User: The target is a bacteriophage minor capsid protein from Oscillospiraceae, possibly just one domain of it.

Target sequence: MELEIYGLLCEYLAGIFVPNAIHPIKTGDLSKPNLVYEYYDDSAGTVHTGMLTLKIISPSYDEAACLSAQVKDRLNTDVQDQSMLSGSYAVRCLLAGGGCLYNSDFGRYEYQQIYTIRYARR

Starting nanobody, numbered sequentially rather than by an antibody scheme: DVQLQESGGGLVQAGGSLRLSCAASGSVSSFNVMGWWRQAPGKEREFVARINSGGNTKLADSVKGRFTISIDSAENTLALQMNRLKPEDTAVYYCFAADSSAYWGQGTQVTVSS

Co-folded model of the target and the binder:
């Protein structure tokens, strides 16, 4: 009955990332751009909230920035836009922060996005 | 484990139609998303269409107006209706489903001759 983050990302990022390039916690093959996510649910009782952190990883800064912009366009629902759907839940995904780092250990740029998540049963 | 099996591929003339089906070993309503991806020789696998558990759909710009994605709950299948086919639609078409994991079919060949 829990919020299915992986499936939601596969659904809403279709056309930007192939599902095999979307990874929980750790990245896989770094030969192509990848998206890594972490989700922390901090719901209590009837209050349904969480934090979703994404990292868009690429050897190219321009590619990471471009993909980051496309992801924001798909996920940021803080305006007049409709909730996203995940199973029986309506989900709002509100951009709260981010930035870009260079990871010298792997020779890759990491564009981070941080979202606050609010969700409710439909 | 979930198993997905595509059918309905084949050879068709440009301007023709095909209907692809994907049978699932689990309930099609249990996935967060199901969809179709395709891969032409020497190219990366590309998004074609997806449908979520609420029936909401999205199609790639290249197929909008020509392709329709649907779920038949009674048959427990995912379908892709492909109309006004073009040679550039030639590819192996893969059924895809996701919940907390990803599942892929083995693919079905669609060849559109000019």
């Amino acid at each position: 009955m829990e919020l299915e983050i992986y499936g939601l990302l596969c659904e809403y990022l279709a056309g930007i990332f192939v599902p095999n390039a979307i990874h929980p916690i750790k990245t896989g093959d770094l030969s192509k751009p990848n998206l890594v996510y972490e989700y922390y649910d901090d719901s209590a009782g009837t209050v349904h909230t969480g934090m979703l952190t994404l990292k868009i990883i690429s050897p190219s800064y321009d590619e990471a920035a471009c993909l980051s912009a496309q992801v924001k366009d798909r996920l940021n629902t803080d305006v007049q836009d409709q909730s996203m759907l995940s199973g029986s839940y309506a989900v709002r995904c509100l951009l709260a922060g981010g930035g870009c780092l260079y990871n010298s250990d792997f020779g890759r740029y990491e564009y981070q996005q941080i979202y606050t998540i609010r969700y409710a049963r439909r | 484990d979930v198993q997905l099996q595509e059918s309905g591929g084949g050879l068709v003339q440009a301007g023709g139609s095909l209907r692809l089906s994907c049978a699932a070993s689990g309930s099609v309503s249990s996935f967060n998303v199901m969809g179709w991806w395709r891969q032409a020789p020497g190219k990366e696998r590309e998004f074609v269409a997806r449908i979520n558990s609420g029936g909401n759909t999205k199609l790639a710009d290249s197929v909008k107006g020509r392709f329709t994605i649907s779920i038949d709950s009674a048959e427990n299948t995912l379908a892709l209706q492909m109309n006004r086919l073009k040679p550039e639609d030639t590819a192996v078409y893969y059924c895809f489903a996701a919940d907390s994991s990803a599942y892929w079919g083995q693919g079905t060949q669609v060849t559109v001759s000019s």

All structures and binding outcomes here are computed predictions, and none has been measured.

With F96I, does the binder become less sticky than the starting design, our first reference?

Advisor: Yes, it is predicted to be far less sticky. In the reference, Phe96 of the binder's CDR3 rests against the target's Cys10 and Pro19. With isoleucine, no reliable binding position emerges. A shorter, branched side chain probably cannot replace the flat ring across these two residues.

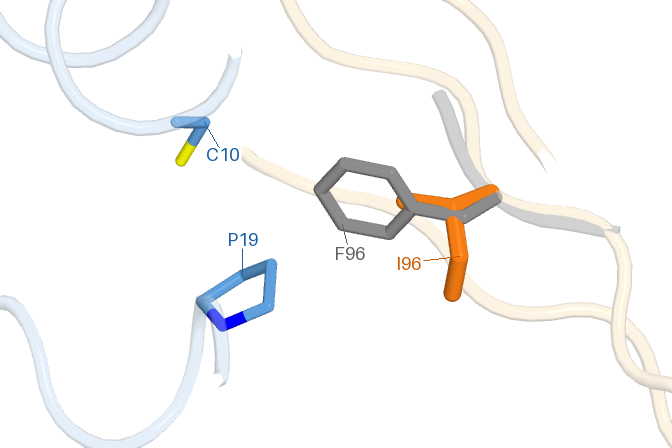
F96I laid onto the reference pose near target Cys10 and Pro19, with the old side chain gray, the new one orange and target residues blue. Dashes in these pictures mark polar contacts in a single prediction; the text follows the consensus of the predictions, so the two can differ.

User: Characterise the binding outcome of N52L with F96W.

Advisor: Predicted binding is severely impaired, and the complex becomes uncertain. Leucine cannot make the hydrogen bond that Asn52, in CDR2, gives the target's Glu11, while tryptophan may be too large for Phe96's place. Either edit could be responsible.

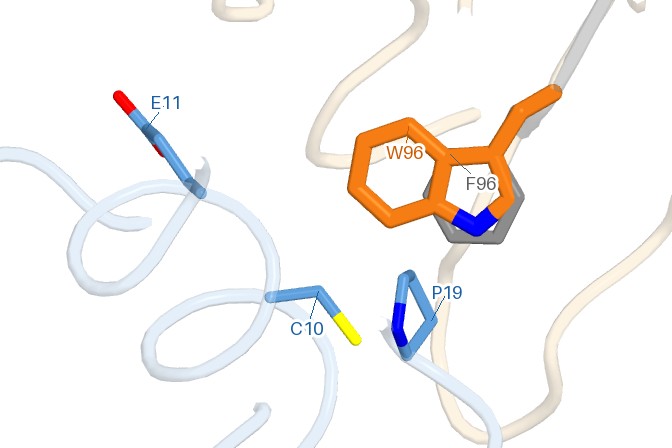
F96W laid onto the reference pose, with target Cys10, Glu11 and Pro19.

User: Suppose someone swapped in D99Y and A102P. Would that be an upgrade?

Advisor: Yes, a predicted upgrade, and this variant becomes the reference. In CDR3, Asp99 offers only a backbone hydrogen bond to the target's Gly7. Tyr99 keeps it, lies against target Leu3 and Glu4, and hydrogen-bonds to Glu4. Pro102 meets target Tyr6 as alanine did, though the binder's Trp104 loses contact with target Val18. Trading an acid near Glu4 for a neutral ring plausibly helps, and proline may stiffen the loop, but their contributions cannot be separated.

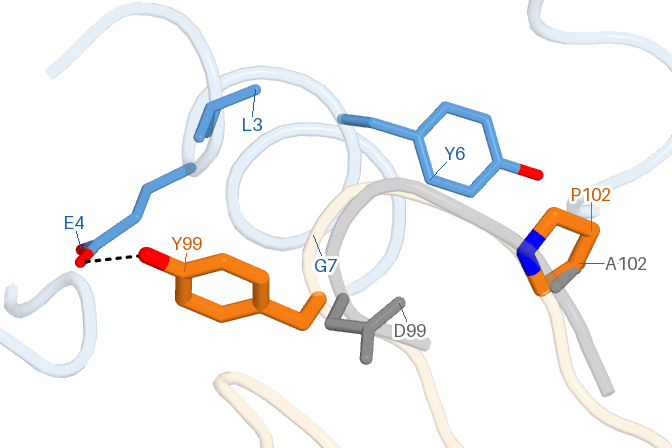
D99Y and A102P, with target Leu3, Glu4, Tyr6 and Gly7.

User: Does the A98Q variant outperform the new reference?

Advisor: No, it is predicted to underperform badly. Ala98, in CDR3, sets its methyl group against Tyr6 on a target helix. With glutamine the binder finds no convincing placement, which suggests there is little spare room here.

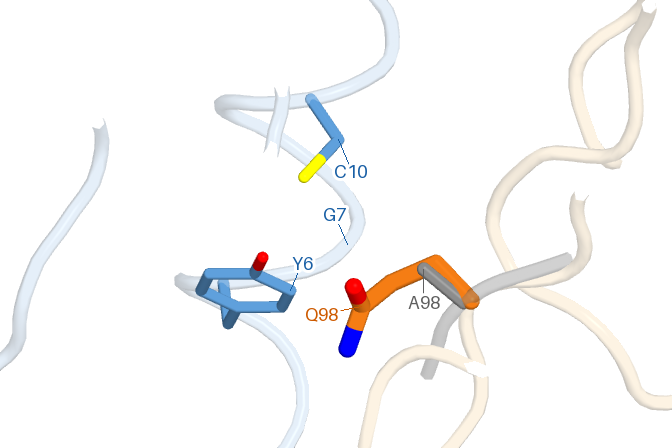
A98Q laid onto the reference pose, with target Tyr6, Gly7 and Cys10.

User: Rate K58L with Y99M as positive, negative or null for affinity.

Advisor: Null, most likely, by prediction, so the reference stays. Lys58, in CDR2, sits near the target's similarly charged Arg74; leucine removes that pairing and only grazes target Ala14. Met99 keeps the backbone bond to target Gly7 and still touches Glu4, but loses the Leu3 contact and the hydrogen bond to Glu4. A gain may offset a loss, or neither may matter much.

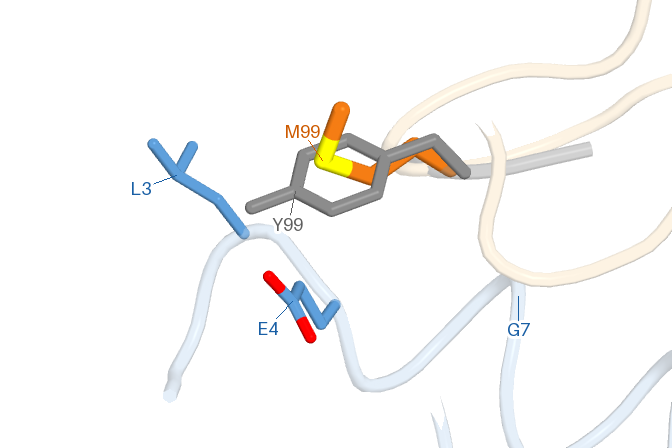
Y99M, with target Leu3, Glu4 and Gly7.

User: Do Y99E and S101N make the binder less sticky?

Advisor: Yes, much less sticky in the prediction. Glu99 loses all of tyrosine's contacts, including the backbone bond to target Gly7, and puts a negative charge beside target Glu4. Its CDR3 neighbour at 101 only brushes target Tyr6, as serine or asparagine. Repulsion and the lost contacts at 99 are the likelier cause, though the edits come together.

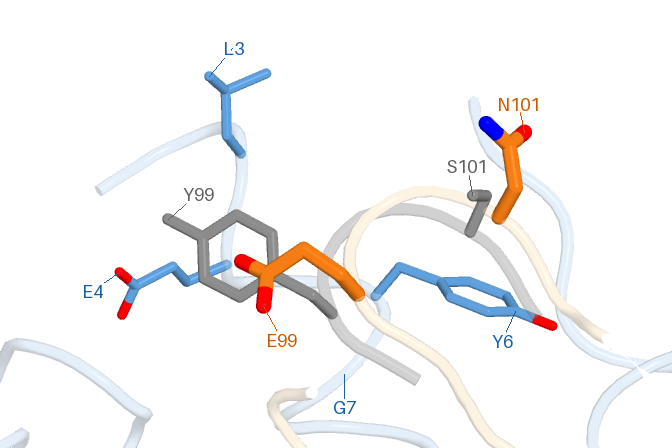
Y99E and S101N, with target Leu3, Glu4, Tyr6 and Gly7.

User: How would you characterise binding with A98K?

Advisor: Heavily impaired, according to the prediction. Alanine's close fit against target Tyr6 gives way to a complex that cannot be modelled reliably. Lysine, like glutamine, is long and polar, and probably cannot fit against the helix.

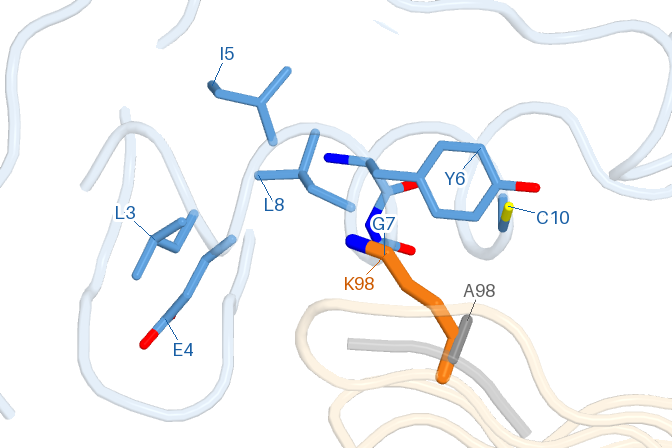
A98K laid onto the reference pose, with the target stretch from Leu3 to Leu8, and Cys10.

User: Would swapping in N32Q be an upgrade?

Advisor: Yes, it is a predicted upgrade, and it is carried into the reference. Asn32, in CDR1, touches the target's Gly7 and hydrogen-bonds to Ser86. Gln32 keeps both interactions, nestles against target Leu8 and Ser86, and adds hydrogen bonds to Glu11 and the backbone of Leu85. One extra methylene seems to let the same neutral amide bridge the target's helix and the neighbouring loop more fully.

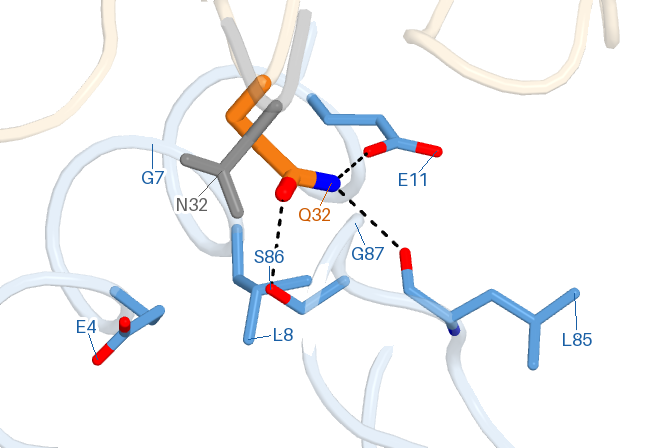
N32Q, with target Gly7, Leu8, Glu11, Leu85 and Ser86.

User: Does A98W with Y99Q outperform that reference?

Advisor: No, it is expected to fall far short. The binder has no dependable pose, so neither Ala98's contact with target Tyr6 nor Tyr99's with Leu3, Glu4 and Gly7 can be followed. Tryptophan's bulk could be enough, given the earlier results at 98, so little can be said about Gln99.

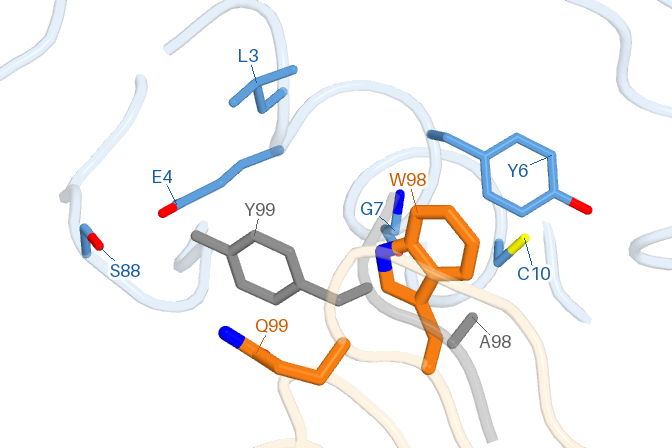
A98W and Y99Q, with target Leu3, Glu4, Tyr6, Gly7 and Cys10.

User: Is S53R with Y99P positive, negative or null for affinity?

Advisor: Strongly negative, the prediction says. Ser53, in CDR2, has no lasting target contact, whereas Arg53 reaches target Gly87 and hydrogen-bonds to its backbone. Pro99 retains the backbone bond to target Gly7 but gives up Leu3 and Glu4. That loss, or proline's constraint on the loop, may outweigh the new contact, although arginine could also be at fault.

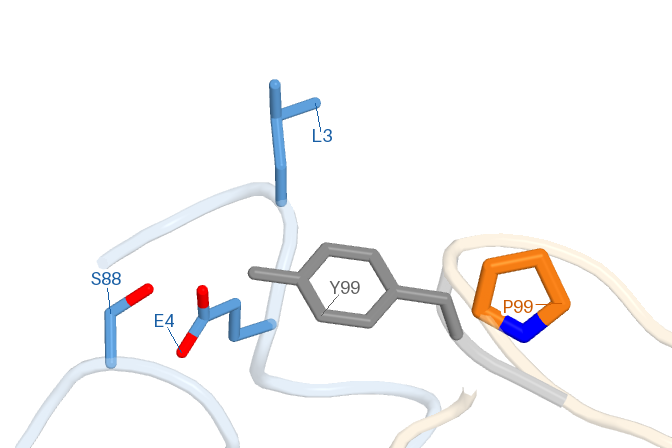
Y99P, with target Leu3, Glu4 and Ser88.

User: With V33F, does the binder become less sticky?

Advisor: Yes, its predicted grip is far weaker. Val33, in CDR1, leans on the target's Glu11. Phenylalanine touches Cys10 as well, but other binder residues pay for it: Gln32 loses its hydrogen bond to target Ser86, Arg50 its bond to the Glu11 backbone, and Phe96 its contact with Cys10. The ring appears to crowd its neighbours out of place.

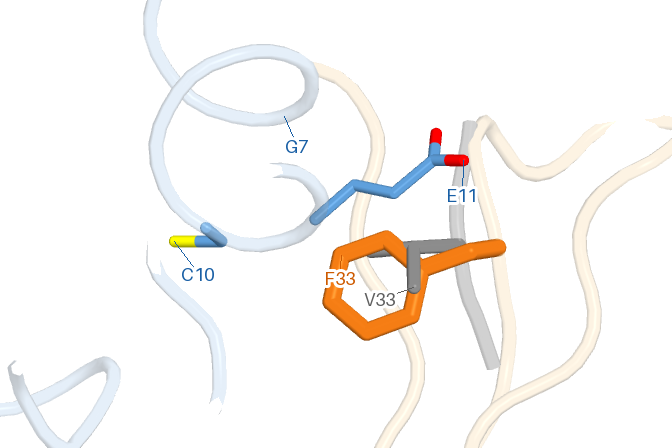
V33F, with target Gly7, Cys10 and Glu11.

User: Characterise the outcome of S100Y.

Advisor: Computed binding is impaired, though less drastically than with V33F. Ser100, in CDR3, touches the target's Leu3, and tyrosine does the same. The larger side chain gains no new partner, but the contacts do not explain the decline.

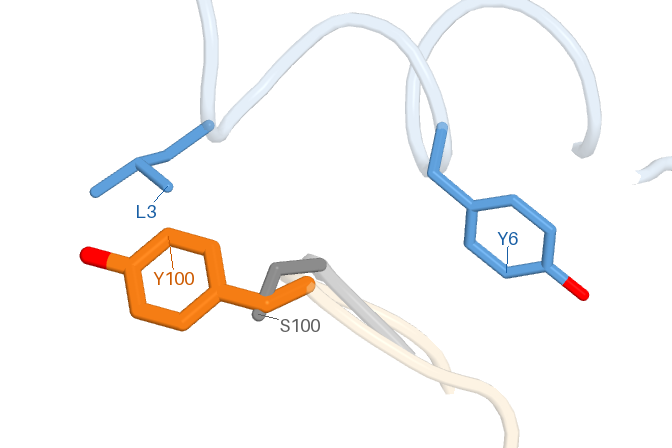
S100Y, with target Leu3 and Tyr6.

User: Suppose Q32D and A98Y go in together. Is that an upgrade?

Advisor: No, a steep predicted downgrade, with no trustworthy arrangement of the complex. Aspartate is shorter than Gln32, cannot donate its hydrogen bonds, and would bring negative charge near target Glu11. Tyrosine puts bulk where Ala98 meets target Tyr6. Either might be enough.

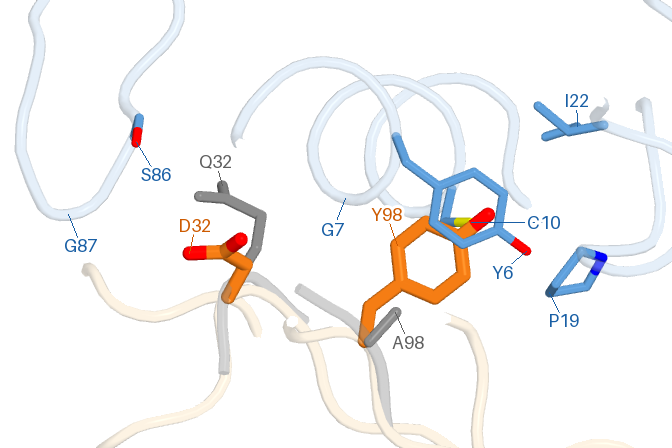
Q32D and A98Y laid onto the reference pose, with target Tyr6, Gly7, Cys10, Pro19 and Ser86.

User: Does the variant with Y99H and S101E outperform the reference?

Advisor: No, they are predicted to perform alike, and the reference is kept. His99 lacks tyrosine's packing against target Leu3 and Glu4 but preserves the hydrogen bonds to Glu4 and the Gly7 backbone. Glu101, like serine, just skims target Tyr6. Together with the methionine variant, this suggests that contact between position 99 and Leu3 is dispensable.

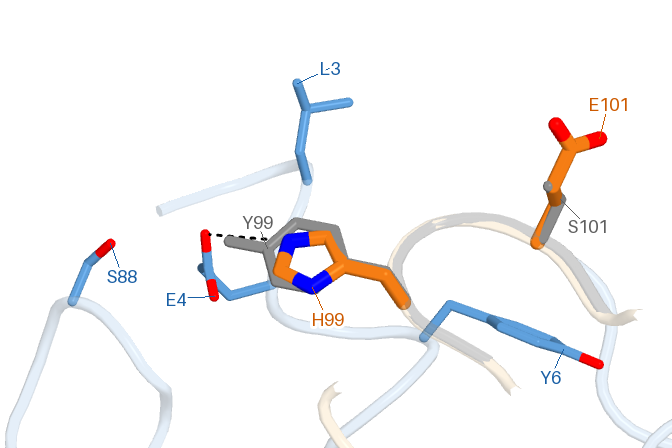
Y99H and S101E, with target Leu3, Glu4, Tyr6 and Ser88.

User: How do Q32R and S100F rate for affinity?

Advisor: Very negative, going by the prediction. Arg32 keeps glutamine's contacts with target Gly7, Leu8 and Ser86 and its bond to the Leu85 backbone. It forms a salt bridge with Glu11 but loses the hydrogen bond to Ser86. Phe100 touches target Leu3, as serine does. Since tyrosine at 100 is unfavorable alone, phenylalanine may share the blame; the salt bridge does not rescue the pair.

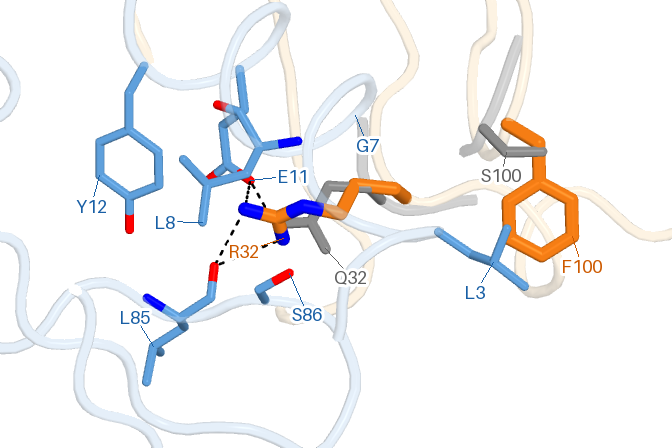
Q32R and S100F, with target Leu3, Gly7, Leu8, Glu11, Leu85 and Ser86.

User: Does P102M leave the binder less sticky?

Advisor: No, about equally sticky as modelled, so proline stays. Met102 extends proline's contact with target Tyr6 to Pro19 and Asn20, while the binder's Gln32 loses its hydrogen bond to target Ser86. These changes may cancel, and proline itself does not seem essential.

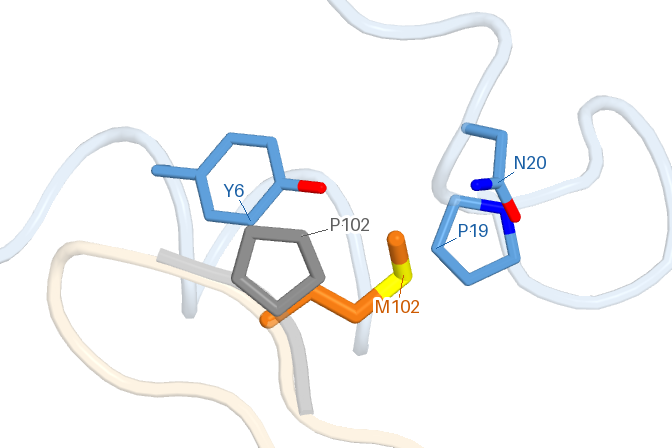
P102M, with target Tyr6, Pro19 and Asn20.

User: Which design is best overall, and what does this target want from a binder?

Advisor: The best carries N32Q, D99Y and A102P. It is predicted to bind far better than the start, with moderate confidence in the modelled interface.

Its sequence: DVQLQESGGGLVQAGGSLRLSCAASGSVSSFQVMGWWRQAPGKEREFVARINSGGNTKLADSVKGRFTISIDSAENTLALQMNRLKPEDTAVYYCFAAYSSPYWGQGTQVTVSS

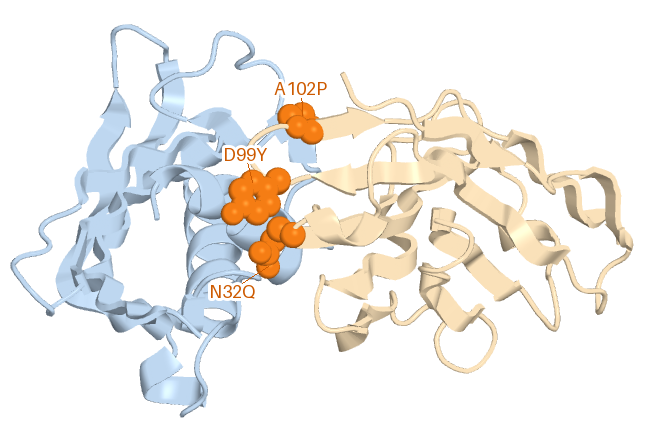
The whole final complex, target pale blue and binder pale orange, with side chains that differ from the start as orange spheres.

The predictions favor a close fit along the target helix from Leu3 to Glu11. At binder position 32 they favor glutamine, a neutral amide long enough to link target Glu11 with Leu85 and Ser86. Nearby, they favor compact Val33, phenylalanine at 96 against target Cys10 and Pro19, tiny Ala98 against Tyr6, and small Ser100 by Leu3.

Position 99 appears to suit an uncharged side chain that engages target Glu4 while the backbone bonds to Gly7. Tyrosine does this, and variants with histidine or methionine fare similarly. Position 102 accepts proline or methionine.

The best design also keeps Arg50 and Asn52 hydrogen-bonded to target Glu11. In its framework, Trp37 meets target Pro19, Trp104 covers Val18 to Asn20, Phe47 meets Ala14 and Gly15, and Glu44 pairs with Lys32. None of these binder residues is varied alone, so their importance is inferred from contacts.

The predictions argue against enlarging Ala98, placing aromatic rings at 33 or 100, and replacing Phe96 with isoleucine. Less certainly, since the evidence comes from paired edits, they disfavor an acid or proline at 99 and a charge at 32. Extra contacts are a poor bargain when they displace those already holding the helix.